Mutating a minibinder against a bacterial PspA/IM30 family protein

The target was a bacterial PspA/IM30 family protein, or possibly one domain of it: MSKLWDDLKQNMKEWSSAAVEKAEEVSKVAVAKTEELTKISKIKLEIHQLQRDRRKQQEALGKLVYGQAKDNNMVNFTGNTEFYSHVEEIESISSVISEKEKEIEKIKDEYNIQESEVSANMEEAQVKDELSEAGEIKDSPESE

The starting minibinder, which served as the first template, was: SNDEEEFRRIVEEFADEVQEIIEEAERAAEEGKDEEEAVIELLQLVLDLIDETKRDNPGSPKVSVAVTLIFLHIIEVISRHLQ

This is the structural model for those sequences.
């Protein structure tokens, strides 16, 4: 992690110069991809924070269940307000994540239409190579 | 041309501000903030700065592309370190 901050700080001037040089090859497709990326990136950051919050709730639930099983040999949580509070929060967070995932797909569809209307050749391939992120592929078959 | 010099200046100013954002995130992590949270806040601030820079330069698609390319480099570095 400490190497992370050094890598970020030490490369900014190089990245600035490279960005200026590459931006001279601007196309309408490249501009559309930048708009798509920034919108999706904001939503992905929100999803990531929600996933962290959900993990914290799942950990708290696990600690509660372990403690109840160990100390009280309990297998029934009827009336346990703390237990159901965690369950409800996890379900709420999962619902919000699902809504945001659907929003990402709507944005991708919207910009795919724009891209097809303004597609010029070459610039799209260069920008896409630099914009490619691995994390979007796994959600295709589970878009529900 | 004067447009090219202004374009370069805008991108350099953006990069300087991003540098400050990175340094603030580093300080927060050194002071005990969770590093993942510091990284998320860094990225949110950079995206906000991108929006501000685009809003301040609405007739310049080169600015939009340049600041986004810088953001992609940041993402790549973070991805390598966080796996």
């Amino acid at each position: 992690m400490s190497k992370l901050w050094d890598d970020l700080k030490q490369n900014m001037k190089e990245w600035s110069s490279a960005a200026v040089e590459k931006a001279e090859e601007v196309s309408k497709v490249a501009v559309a991809k930048t708009e798509e990326l920034t919108k999706i990136s904001k939503i992905k950051l929100e999803i990531h924070q929600l996933q962290r919050d959900r993990r914290k709730q799942q950990e708290a639930l696990g600690k509660l269940v372990y403690g109840q099983a160990k100390d009280n040999n309990m297998v029934n949580f009827t009336g346990n307000t703390e237990f159901y509070s965690h369950v409800e929060e996890i379900e709420s967070i999962s619902s919000v994540i699902s809504e945001k995932e659907k929003e990402i797909e709507k944005i991708k569809d919207e910009y795919n239409i724009q891209e097809s209307e303004v597609s010029a050749n070459m610039e799209e391939a260069q920008v896409k190579d630099e914009l490619s992120e691995a994390g979007e592929i796994k959600d295709s078959p589970e878009s529900e | 041309s004067n447009d090219e010099e202004e374009f370069r200046r805008i991108v350099e100013e953006f990069a300087d501000e991003v540098q400050e954002i990175i340094e603030e995130a580093e300080r927060a992590a050194e002071e005990g903030k969770d590093e993942e949270e510091a990284v998320i806040e860094l990225l949110q601030l950079v995206l906000d700065l991108i929006d501000e820079t685009k809003r301040d330069n609405p007739g310049s698609p080169k600015v939009s592309v340049a600041v986004t390319l810088i953001f992609l480099h940041i993402i790549e570095v973070i991805s390598r370190h966080l796996q």

All structures and changes in binding described here came from computation, not from measurement.

1. The first mutant combined E37D, A38V and H73A, and was predicted to be tolerated, with no gain to warrant changing the template. On the binder's second helix, D37 formed a salt bridge with target R52, which E37 had only grazed, and V38 lay against target W5 as alanine had. On the third helix, A73 still reached target W15. Nearby packing shifted, with binder V39 losing target W5, so small gains and losses may have cancelled.

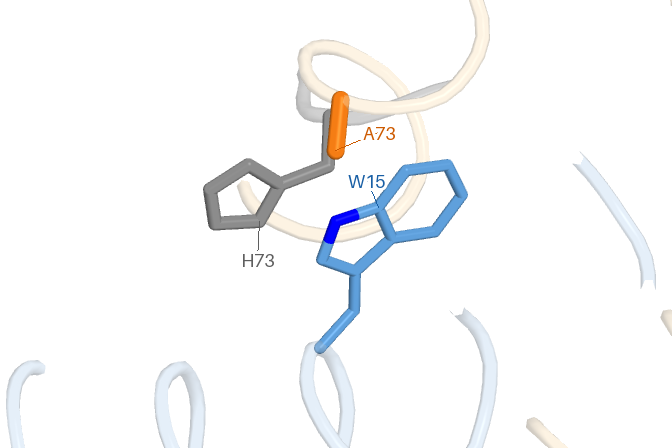
H73A beside target W15, with the old side chain in gray, the new one in orange and the target residue in blue. Here and below, any dashes link polar atoms that lie close in one sampled model; the discussion ignores those that don't recur across predictions.

2. E26K, in the first helix, made no appreciable difference to predicted binding. The glutamate had paired with target K9 while lying near the negative charge of target D6. Lysine reversed this, pairing with D6 and approaching the positive K9, and both side chains rested on target W5. The mutation apparently exchanged one mix of attraction and repulsion for another.

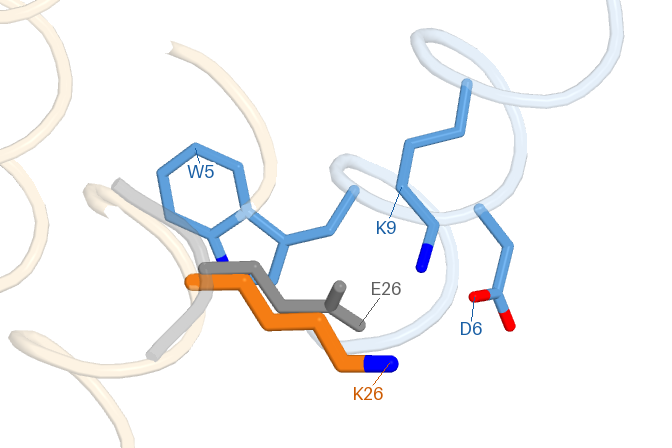
E26K with target W5, D6 and K9.

3. S64Q, A66F and H73F, all in the third helix, were together disfavored by the calculation. Q64 only skimmed the target, but F66 spread from target A19 onto S16 and V20, and F73 added target A18 to W15. Meanwhile binder A15 lost target M12, and binder I70 lost target S16. The new rings may have displaced neighboring packing, although no single mutation could be blamed.

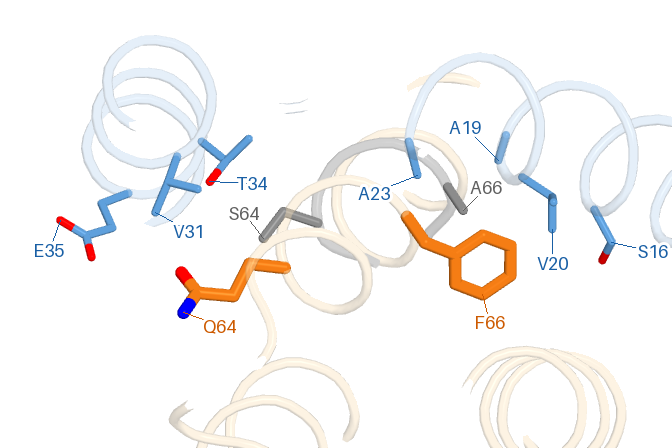
A66F and S64Q with target S16, A19, V20, V31, T34 and E35.

4. A mutant carrying F7N, E26F and D34G was predicted to be tolerated. N7, in the first helix, gave up packing against target V20 and A23, while F26 kept target W5 without the charge interactions. G34, in a loop, lost its salt bridge to target R52, as did binder E36. New contacts, including binder I40 against target L45, may have compensated, or the lost ones may have mattered little.

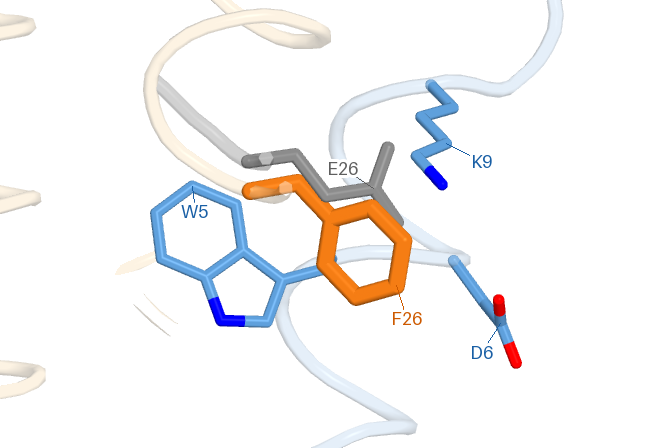
E26F with target W5, D6 and K9.

5. The calculation was indifferent to I74V in the third helix. Isoleucine had touched target L8, M12 and W15, and valine, one carbon smaller, let go of M12. Retaining hydrophobic contact with L8 and W15 seemed to be enough.

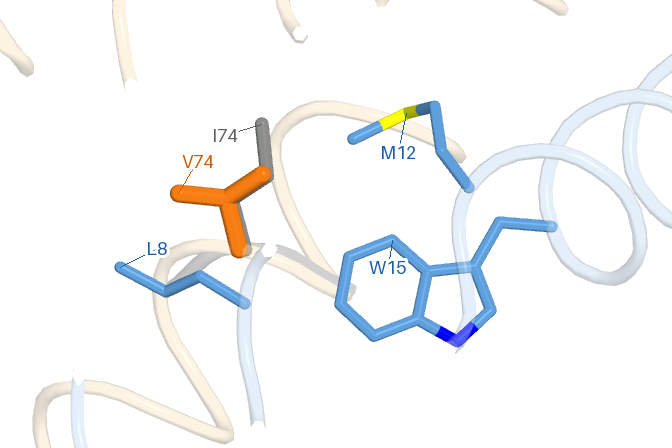
I74V among target L8, M12 and W15.

6. I78V, a turn farther along, was also predicted to be neutral. Both side chains merely brushed target L4, so there was probably little packing to lose.

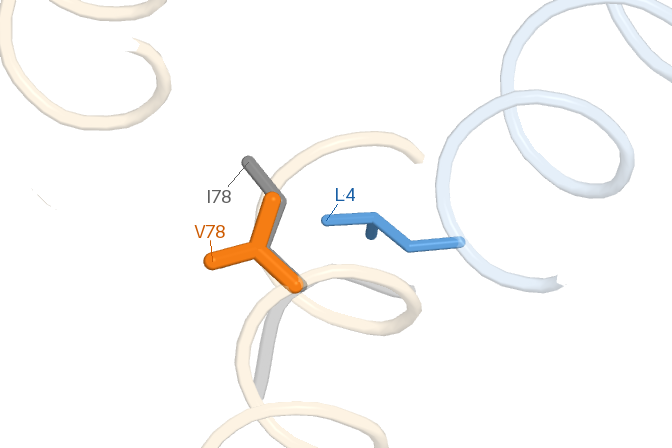
I78V beside target L4.

7. The combination of I22M, L43N and K62L was predicted to be severely damaging. The mutant could not be placed reliably on the target, leaving only the old contacts as clues. Binder I22 had lain against target L8 and K9, binder L43 against target L45, and binder K62 against target A23, E24 and V26, with a salt bridge to E24. A polar asparagine facing a leucine was a plausible cause, but the other mutations could have contributed.

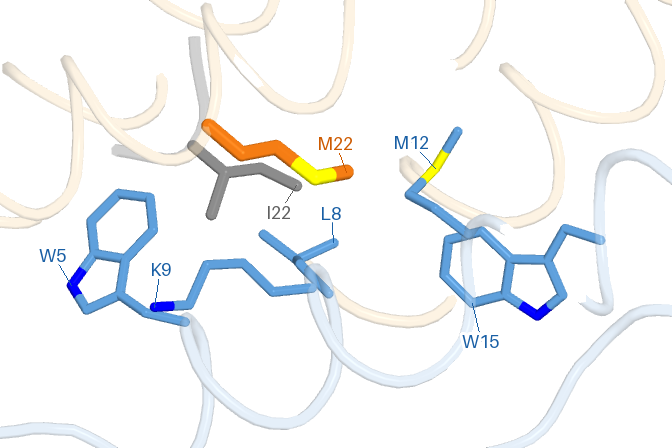
I22M with target W5, L8, K9, M12 and W15.

8. R8E, E26K and L72F together left predicted binding about level with the template. In the first helix, E8 settled against target V20, which arginine had hardly reached, and K26 again paired with target D6. In the third, F72 kept target L37 and extended to G135 and I137. Binder E23 also formed a salt bridge with target K9. The contacts did not explain why these additions brought no benefit.

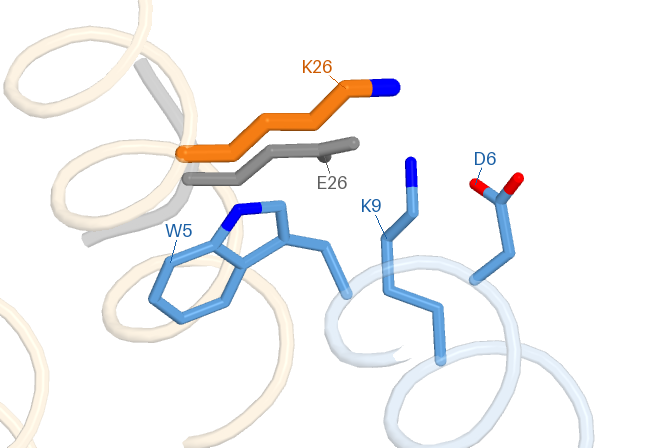
E26K near target W5, D6 and K9.

9. Q19H, D51F and F71N, one in each helix, were jointly disfavored by the calculation. H19 stayed against target K9 but lacked glutamine's hydrogen bond to its backbone. F51 replaced a salt bridge to target K42 with packing against T38 and K42, and N71 lost the contact that phenylalanine had made with target S41. Any of these losses could have mattered, and new hydrogen bonds to target T34 and T38 elsewhere evidently did not make up the difference.

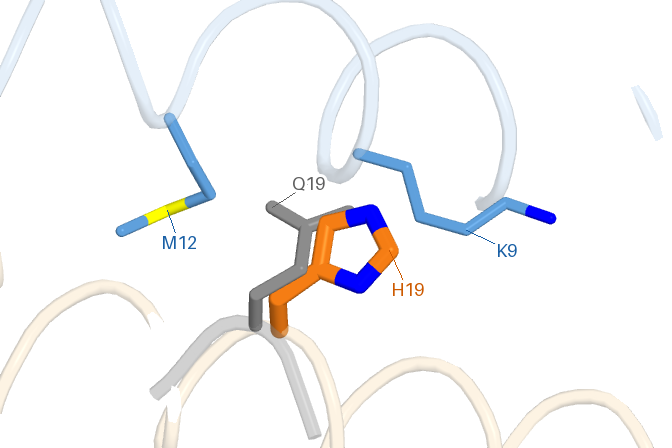
Q19H with target K9 and M12.

10. A38P, I40A and V77Q made a mutant that the calculation strongly disfavored. No trustworthy model of its complex emerged. In the template, A38 had touched target W5, I40 target H48, and V77 target L8 and W15. Proline lacks the backbone hydrogen bond donor that a helix uses, so it may have distorted the second helix, while alanine at position 40 would have offered less hydrophobic surface. These effects could not be separated from that of V77Q.

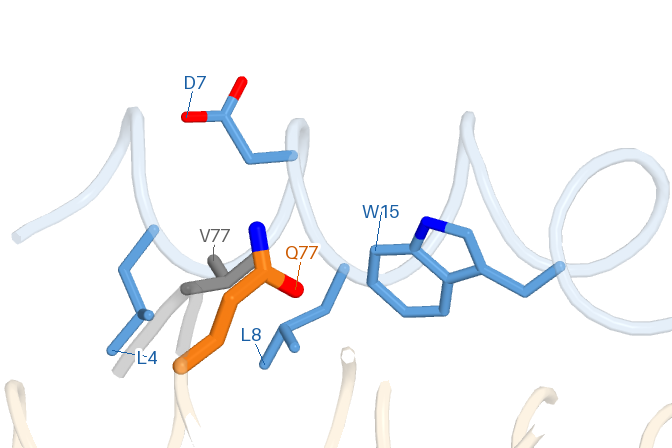
V77Q, superimposed on the template's pose, with target L4, D7, L8 and W15.

11. F7W, I40D and K62H were predicted to be damaging as a set. W7 kept target V20 and A23 and added E24, whereas H62 retained only target A23 and lost lysine's salt bridge. D40 exchanged packing against target H48 for a hydrogen bond to it and paired with target R52, while binder D34 lost its own pairing with R52. The new acid may thus have merely taken over a neighbor's partner at the cost of hydrophobic contact, though it was not tested alone.

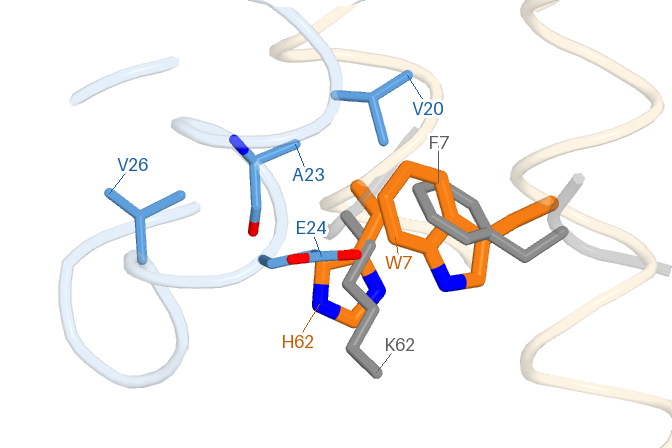
K62H and F7W with target V20, A23, E24 and V26.

12. S79N, near the end of the third helix, was neither favored nor disfavored by the calculation. Serine had made no lasting contact, while asparagine formed hydrogen bonds to the backbone of target E136 and K138. These lie near the end of the target chain, where flexibility might make such bonds worth little.

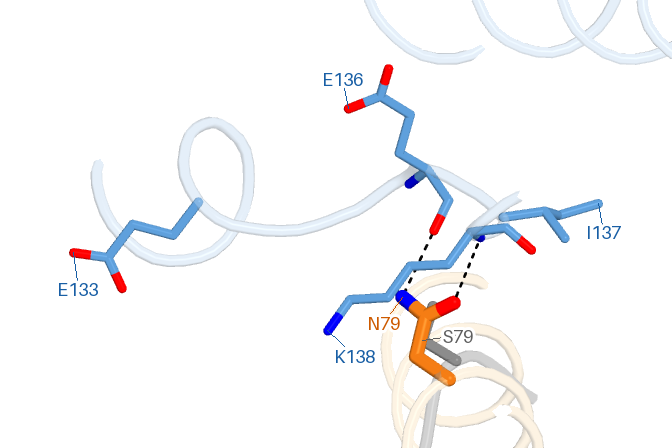
S79N with target E133, E136, I137 and K138.

13. In the first helix, A15S was predicted to be tolerated. Alanine had touched target M12, and serine instead formed a hydrogen bond with target S16. Binder I22 picked up M12, which may have kept the exchange even.

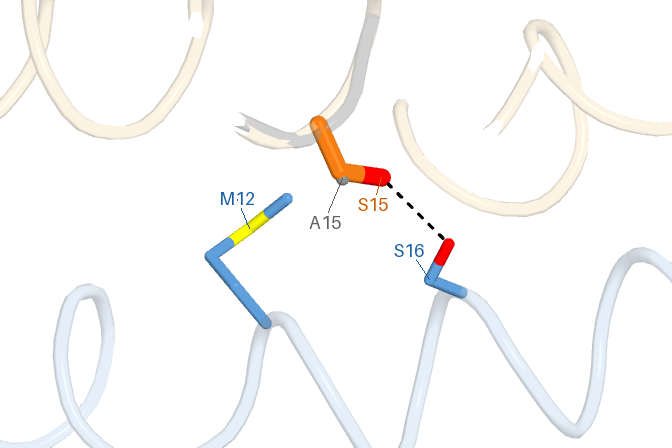
A15S with target M12 and S16.

14. With L43M, K62N and L69M, predicted binding was essentially unchanged, and the starting design remained the template. The methionines kept the leucines' partners: target L45 for position 43, and target A19 and K22 for position 69. N62 lost the salt bridge to target E24 and most of its packing, while binder K54 and S64 gained hydrogen bonds to target T38 and T34. Lysine at position 62 therefore seemed dispensable in this setting.

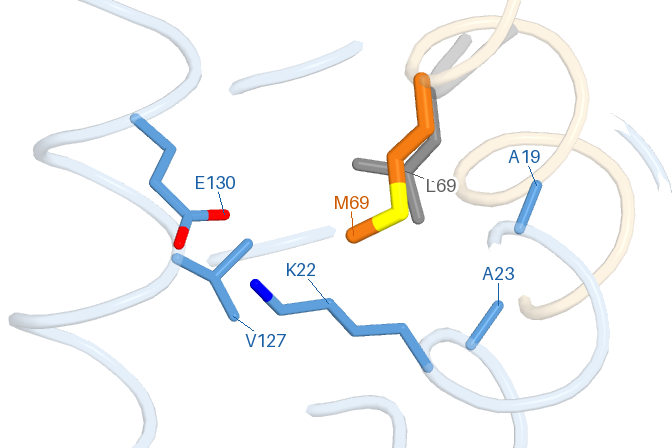
L69M with target A19, K22, A23, V127 and E130.

15. The combination of E26K, L42F and V77E was predicted to be advantageous, and this mutant became the template. In the second helix, L42 had scarcely reached target W5 and L8, but the larger phenylalanine packed against both. K26 paired with target D6, and E77 kept valine's contacts with target L8 and W15 despite lying near the like charge of D7. Binder I22 also gained target W5, although binder A29 lost it. Because E26K alone had been neutral, fuller hydrophobic packing by F42 was an attractive explanation, but no mutant isolated it.

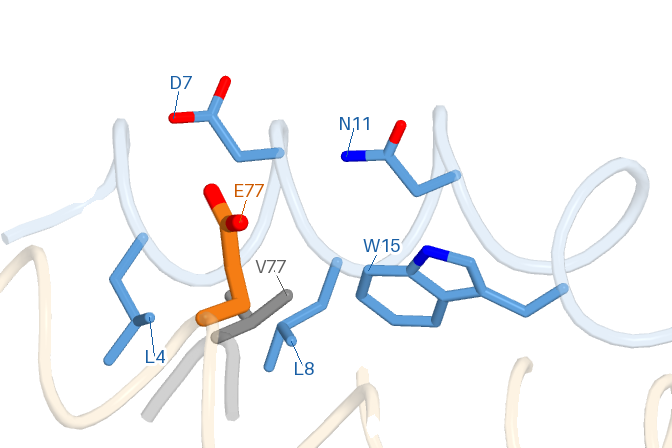
V77E with target L4, D7, L8, N11 and W15.

16. A66L was favored by the calculation and joined the previous three mutations in the template. Alanine had touched only target A19, whereas leucine spanned A19 and A23. Among other shifts, binder V11 gained target S16 and binder I70 gained target W15, while binder K62 lost its salt bridge to target E24. The target's small alanines probably left room that leucine could fill. Phenylalanine here had belonged to a disfavored mutant, so shape may have mattered as well as size, although that mutant carried other changes.

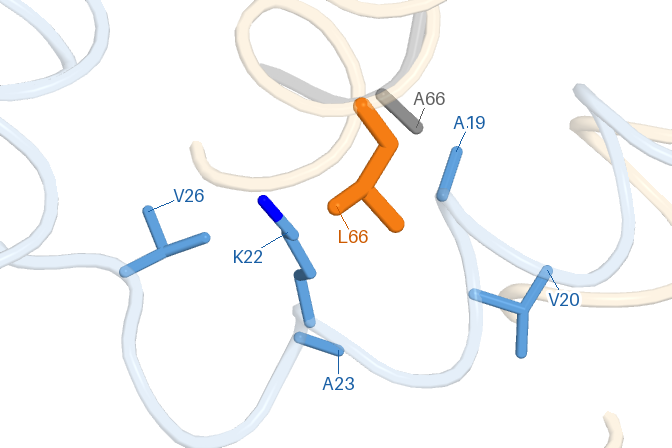
A66L with target A19, V20, K22, A23 and V26.

17. E37D, I40E and K62N were together predicted to be highly damaging, and were not kept. D37 preserved the salt bridge to target R52, and N62 preserved both the hydrogen bond to the backbone of target A23 and the contact with V26. The clearest change was at position 40. In this template isoleucine had rested on target L45 and Q49, and glutamate left them to form a hydrogen bond with H48 and a salt bridge with R52. As E37D and K62N had each appeared in tolerated mutants, lost hydrophobic packing at position 40 was the likeliest cause, though unproven.

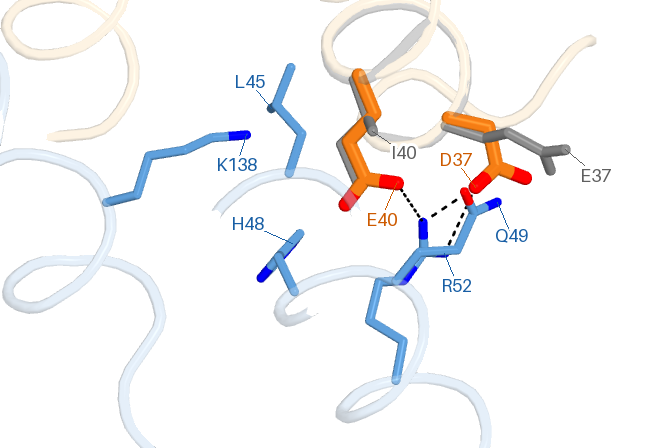
I40E and E37D with target L45, H48, Q49 and R52.

18. I74V, now made in the updated template, was predicted to be tolerated but brought no gain and was not retained. Isoleucine and valine both touched target L8 and W15, again suggesting that the extra carbon contributed little.

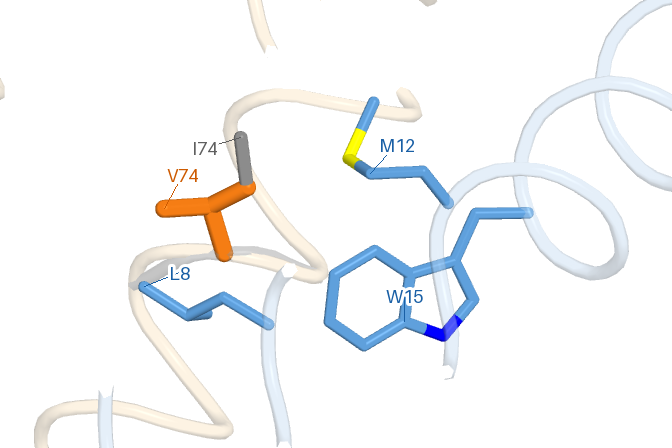
I74V with target L8, M12 and W15.

The best design overall was mutant 16, which carried E26K, L42F, A66L and V77E. The calculation favored it over the starting design by a large margin and modelled its interface with confidence. Its sequence was: SNDEEEFRRIVEEFADEVQEIIEEAKRAAEEGKDEEEAVIEFLQLVLDLIDETKRDNPGSPKVSVLVTLIFLHIIEEISRHLQ

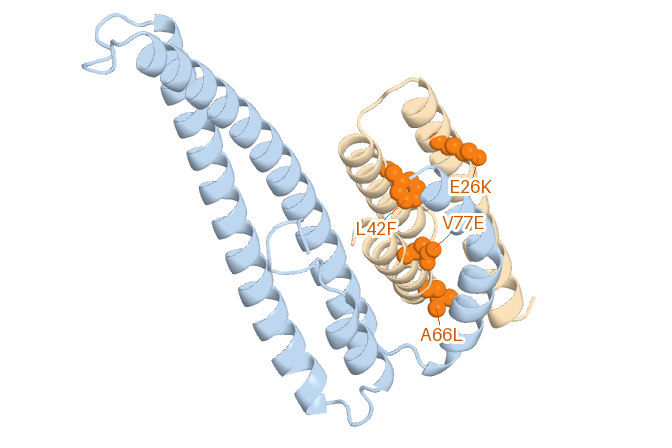
The whole final complex, with the target in pale blue, the binder in pale orange and the side chains that differ from the start as orange spheres.

Against this target, the predictions favored fuller hydrophobic packing along the stretch from target W5 to A23. Binder I22, F42, I70 and I74 covered the patch formed by target W5, L8, M12 and W15, and an aromatic ring at binder position 42 was part of an advantageous mutant. Leucine at binder position 66, facing target A19 and A23, was the only mutation predicted to help on its own. Binder position 74 accepted isoleucine or valine, and position 26 accepted either charge while staying against target W5.

Farther along, binder I40, L43, L47, F71 and L72 covered the target from L37 to Q49, with binder acids pairing with target K42, R52 and R55. Here the predictions favored keeping sizeable hydrophobic side chains at binder positions 40, 43 and 71. Every mutant with alanine or an acid at 40, or asparagine at 43 or 71, was disfavored, as were those that put proline in the second helix or removed the hydrogen bond from binder Q19 to the target backbone. All carried several mutations, so these are changes to avoid provisionally. Extra salt bridges and hydrogen bonds often brought no predicted gain, and appeared to be a poor trade for well-fitted hydrophobic contact.